Side-chain replacements in a minibinder against a sigma factor

The site on this actinomycete RNA polymerase sigma factor posed a mixed chemical problem: its leucine, isoleucine and valine side chains lay among acids and arginines, so a binder had to cover nonpolar surface while accommodating both charges. All structures and binding outcomes came from a prediction model, not from measurement.

Target: MVTGGADEQITVLAMAAGRGDRAALAEFIEATQRDVWRLVAYLSDPACADDLTQETFLRAIGALPRFAGRSNARTWLFSIARRVVVDQIRYKTRRPRPAYVADLGEALGQARRGSRFEDIVEIRLLLDGLDEKRREALIFTQVLGLSYAEAAQICGSPIGTIRSRVARARDDLLRAAREGERAG

Starting 70-residue binder: SEREEFLAYMRSQESWFPRLKEYIEKMKKRMAAAGLTDEEAAKYGISPKMLRKFLAEQQATLAQRWKDFQ

This is the structural model for those sequences.
């Protein structure tokens, strides 16, 4: 299992998977599926996260042969996941769950539904009042732990724009918390 | 560089966490003065408990990033 230096190992797996190594593909998915699930759950909706995770990997598998390694594979994968969330509005399909999607989602969902699902729901409620792009930047950098440069790459925005969005999101969050204190 | 980006991330959290912690304490004091529990405050939106969960998530993320960086 890869931990410290995980981004490098994930990139090695992605490159091998792109060359047709099916074992590397399986390892790549296993190593990254939790992070993808967290990202789409925070950016969109935990209730849709299983489906969005599956869609992300379906697209990633088709794109892996063209993955050039110019960024680490985790950041590349998150760019796809973000695109999947953005496209969700046009797609509008919330379910049903095919059997094999349910199998993957059930394993991850049951482990997470105990406490993590509820925590994500509560954190999303806290963030719902924020501007969408500011919320996105805040989630990438503060919840998911991406650098400003990584978030900039994923969003297709200048790094200074990401810094500004995070700063504004933090200010807006403290303002919204004050408004919540007033018992609506 | 990757190192410089991580250090910038660390400095950003170093500046942010005290602000959030200070606000959580202020909110707790105002709620105590008003006789409100976390459950009551959550009905009207945001409570110190929700903010503490958000802070904890960010702290866990920082800890994991530090572990991975080493």

Each trial made replacements in the template, the best binder up to that point, and was compared with it.

Trial 1. L51Q/E57R was expected to be a weaker binder and was discarded. L51 had rested against target L126, while E57 had formed salt bridges with target R38 and R116 and a hydrogen bond with Y42. The variant could not be placed reliably, perhaps because arginine faced like charges or glutamine suited the leucine poorly.

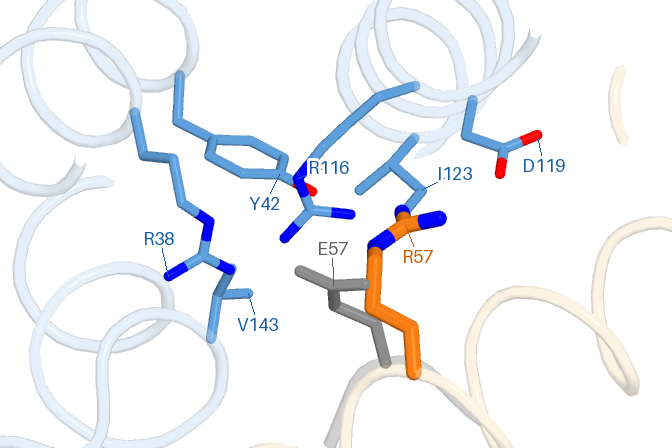
E57R overlaid on the template's pose near target R38, Y42 and R116, with the old side chain gray, the new one orange and target residues blue. Only one of the repeated predictions is pictured each time, with dashes for its possible hydrogen bonds; the text follows the consensus of the predictions, so the two can differ.

Trial 2. L20I/L51F was predicted to destabilize the complex and was dropped. L20 had only grazed target L174, and L51 had contacted target L126. Both replacements kept nonpolar character, which suggested a problem of shape, but the binding mode was too uncertain to tell.

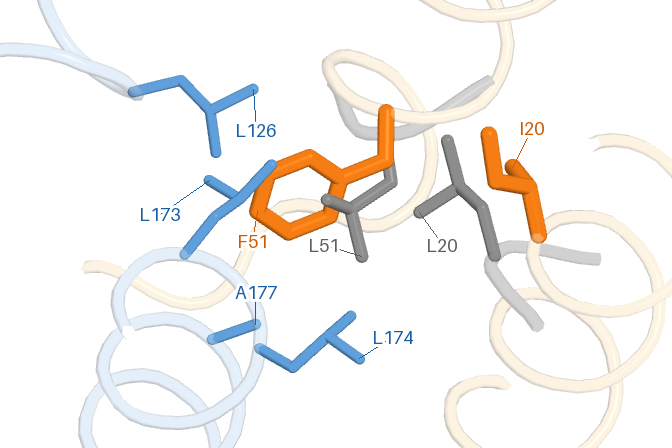
L20I/L51F overlaid on the template's pose, with target L126, L173 and L174.

Trial 3. K53I/D68N was expected to be a much stronger binder and became the template. On helix 3, K53 gave up salt bridges with target D119 and E122, and isoleucine lay against both residues and I123. N68 settled against target G4, which D68 had only brushed. Added nonpolar contact and removal of the aspartate's charge could each have contributed.

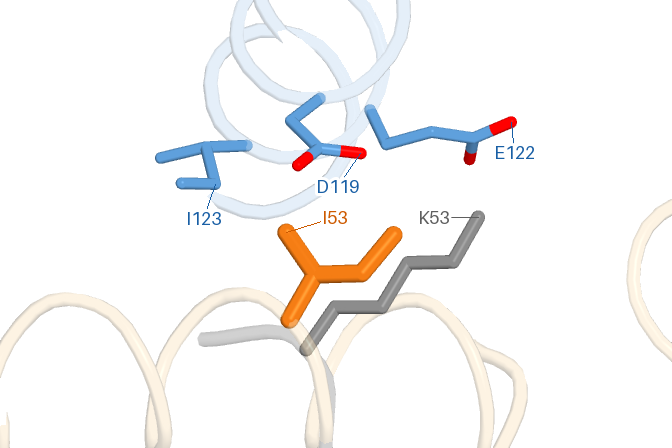
K53I beside target D119, E122 and I123.

Trial 4. F54Y/E57I was far less likely to bind, by the model, and was rejected. F54 had occupied a pocket of target I123, L126, L138, V143 and L173, where a hydroxyl might find no partner. Isoleucine could not reproduce E57's bonds to target R38 and Y42. No dependable complex emerged.

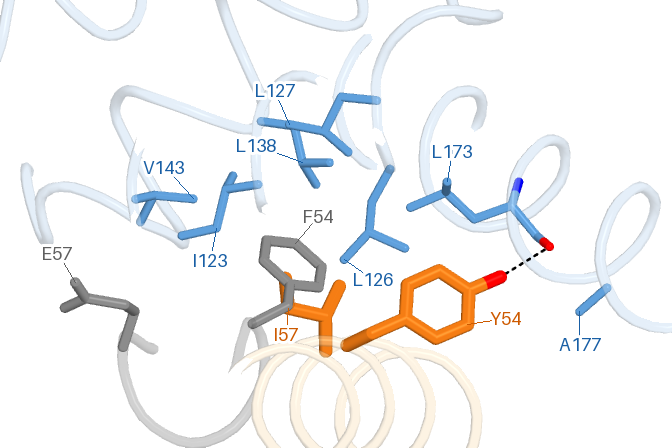
F54Y/E57I with target I123, L126, L138, V143 and L173.

Trial 5. Q58R/Q64N was predicted to destabilize the complex greatly, so the template stood. Q58 had contacted target Q142, and Q64 target V2. The variant's position was unresolved, and these modest contacts did not explain so large a loss.

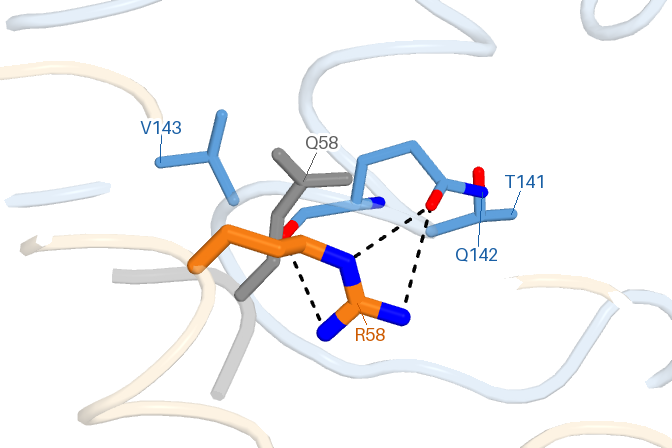
Q58R near target T141, Q142 and V143.

Trial 6. Q13S/A60L was set aside as a much weaker predicted binder. Q13, on helix 1, had hydrogen-bonded to target Q142 and R170, a span probably beyond serine's reach. A60 had no consistent contact, although leucine added bulk there. Without a reliable placement, neither explanation could be checked.

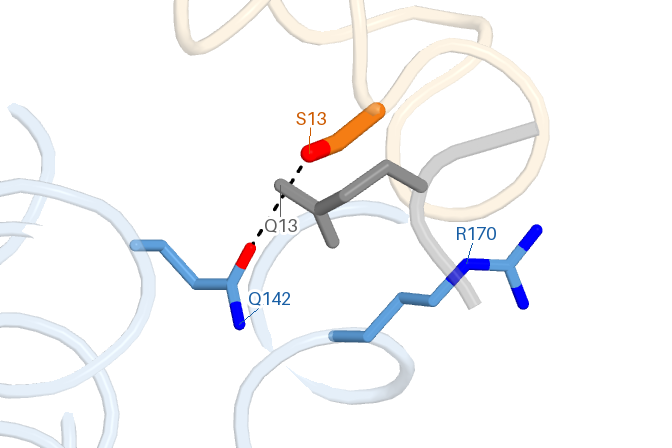
Q13S with target Q142 and R170.

Trial 7. W16Y/E57W was far less likely to bind, by the model, and was not kept. W16 had covered target R170 and L174. Tyrosine offered a smaller ring, while tryptophan at 57 removed the carboxylate that paired with target R38. As with the other designs lacking E57, no trustworthy arrangement was found.

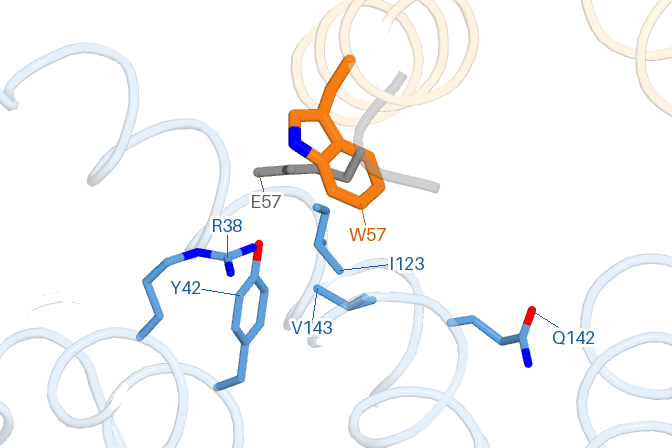
E57W overlaid on the template's pose, near target R38, Y42 and I123.

Trial 8. W16F/N68D was expected to be a much weaker binder and was discarded. F16 still touched target R170 and L174, but D68 left target G4 and only skimmed V2. Binder Y23 lost its hydrogen bond to the target R178 backbone, while the S12 backbone gained one to target R170. These small shifts did not clearly account for the decline.

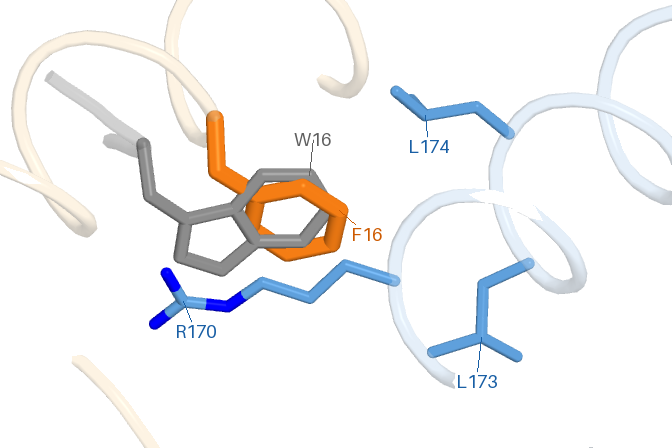
W16F against target R170, L173 and L174.

Trial 9. S12Q/Y23E was predicted to stabilize the complex and became the template. Position 12 switched its hydrogen bond from target R170 to Y148. E23 kept contact with target L174 and R178, trading tyrosine's backbone hydrogen bond for a salt bridge with R178, a plausible source of the gain. Binder R19 and M27 also picked up contacts with target L174 and A177, respectively.

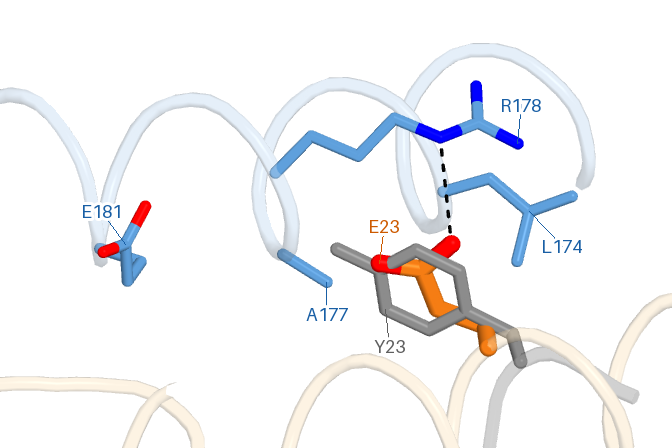
Y23E with target L174, A177 and R178.

Trial 10. W16F/P18V left predicted binding about unchanged, and the template was retained. F16 preserved contact with target R170 and L174, and position 18 stayed off the interface. Among other shifts, binder E5 gained a salt bridge with target R163 while R19 lost one with target D171. This apparent tolerance of phenylalanine pointed to N68D in trial 8, although the backgrounds differed.

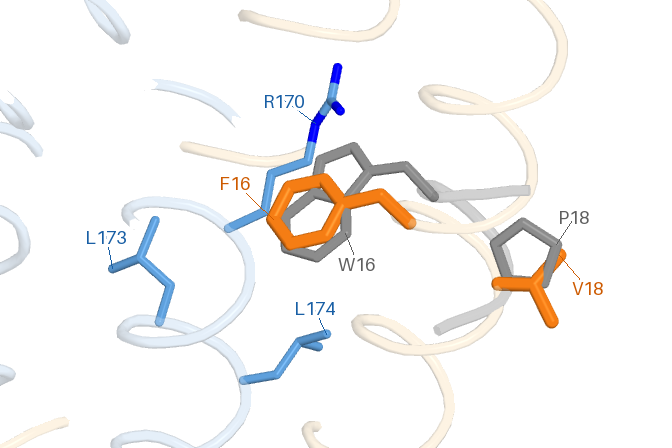
W16F/P18V with target R170, L173 and L174.

Trial 11. L51T/F54I was predicted to destabilize the complex severely and was rejected. L51 had met target L126, and F54 had reached I123, L126, L127, L138, V143 and L173. The smaller, branched replacements probably left this hydrophobic surface underfilled, though the variant's placement was uncertain.

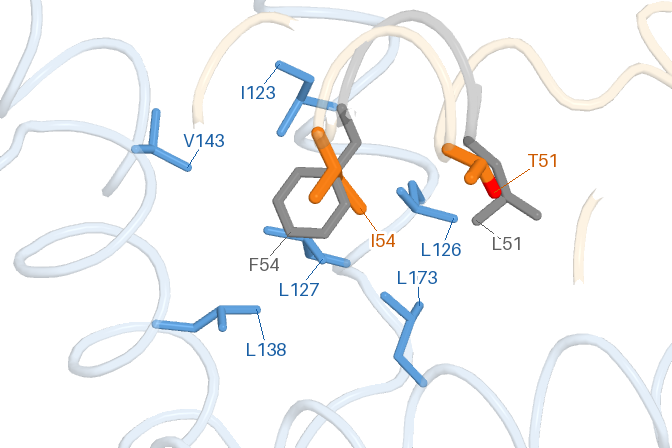
L51T/F54I overlaid on the template's pose, with target I123, L126, L138 and L173.

Trial 12. Q12S/K28E was more likely to bind, by the model, and became the template. The restored serine bonded to target R170 instead of Y148. Neither residue at 28 made lasting contact, and binder K49 lost a salt bridge with target E122. The contacts left the gain unexplained, but suggested that Q12 had not been needed in trial 9.

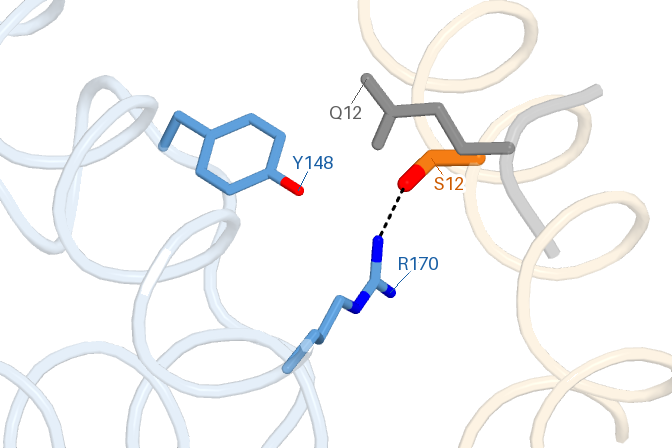
Q12S with target Y148 and R170.

Trial 13. W16D/E23Y was expected to be a far weaker binder and was dropped. Aspartate removed the ring covering target R170 and L174, and tyrosine could not form E23's salt bridge with target R178. No credible binding mode was obtained. Because earlier templates had accommodated Y23, W16D was the likelier cause.

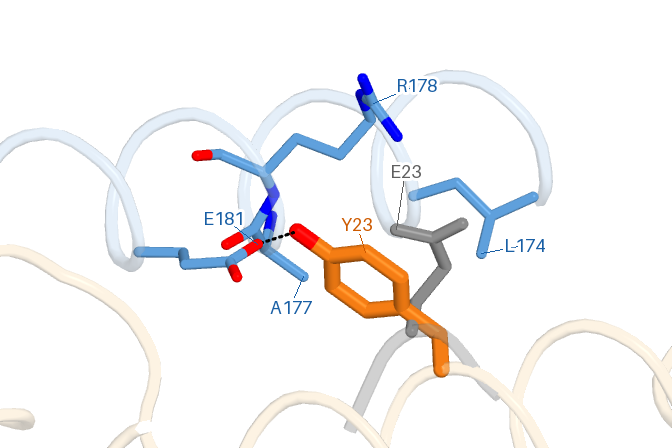
E23Y near target L174, A177 and R178.

Trial 14. Y44K/R65K was predicted to stabilize the complex and was carried forward. On helix 2, Y44 had hardly reached target G180, whereas K44 formed a main-chain hydrogen bond with the target R182 backbone, and binder I46 gained contact with G180. K65 stayed against target G145 and added a hydrogen bond to its backbone. Closer engagement of these loops may have outweighed contacts lost by binder E5 and M27.

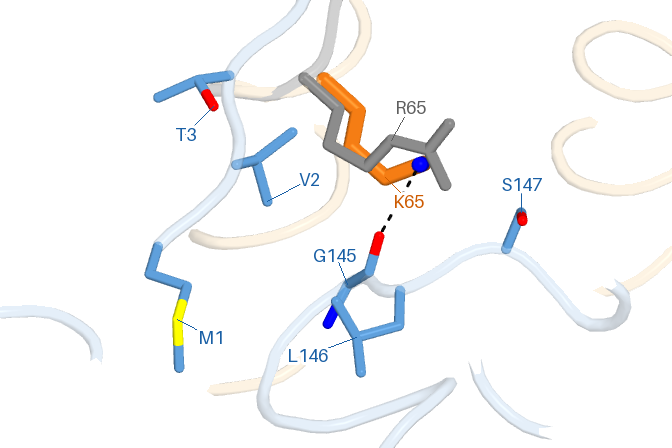
R65K beside target G145, L146 and S147.

Trial 15. Q64S/K65R was about as likely to bind, by the model, and the template stayed. S64 just reached target M1, where Q64 had no stable partner. R65 touched target G145 without the hydrogen bond, and binder F54 lost contact with target L127. The similar outcome hinted that Y44K had mattered more than R65K in trial 14.

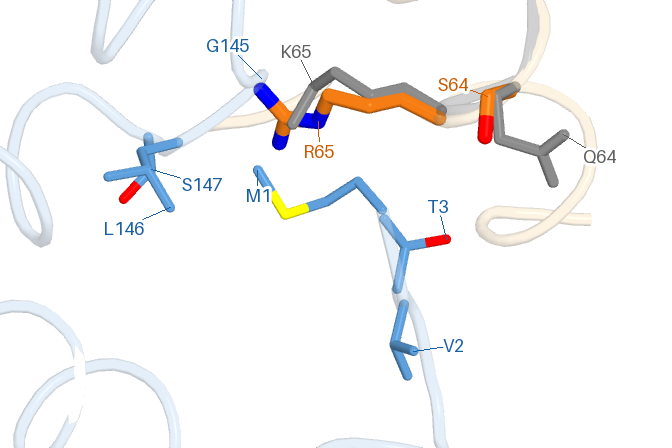
Q64S/K65R with target M1, V2 and G145.

The best design came from trial 14 and carried Y23E/K28E/Y44K/K53I/R65K/D68N. It had a confidently modelled interface and was expected to be a much stronger binder than the starting design.

Final binder: SEREEFLAYMRSQESWFPRLKEEIEKMEKRMAAAGLTDEEAAKKGISPKMLRIFLAEQQATLAQKWKNFQ

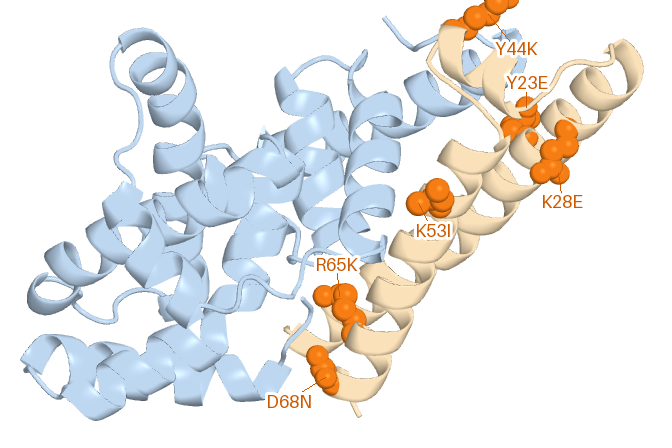
The final complex, with the target pale blue, the binder pale orange and side chains that differ from the start as orange spheres.

The predictions favored a nonpolar center on binder helix 3: F54 in the target's hydrophobic pocket, L51 against target L126 and I53 beside target I123. Around it they favored acids facing target arginines (E57 for R38 and R116, E23 for R178) and neutral hydrogen-bonding groups (Q13 for target Q142 and R170, S12 for R170). Tryptophan or phenylalanine at 16 covered target R170 and L174, lysine or arginine at 65 met target G145, and asparagine appeared preferable to aspartate at 68. They argued against changing the shape or polarity of L51 and F54, removing the E57 carboxylate, shortening Q13, or putting an acid at 16. Because every replacement was tested in a pair, these single-position preferences remained inferences.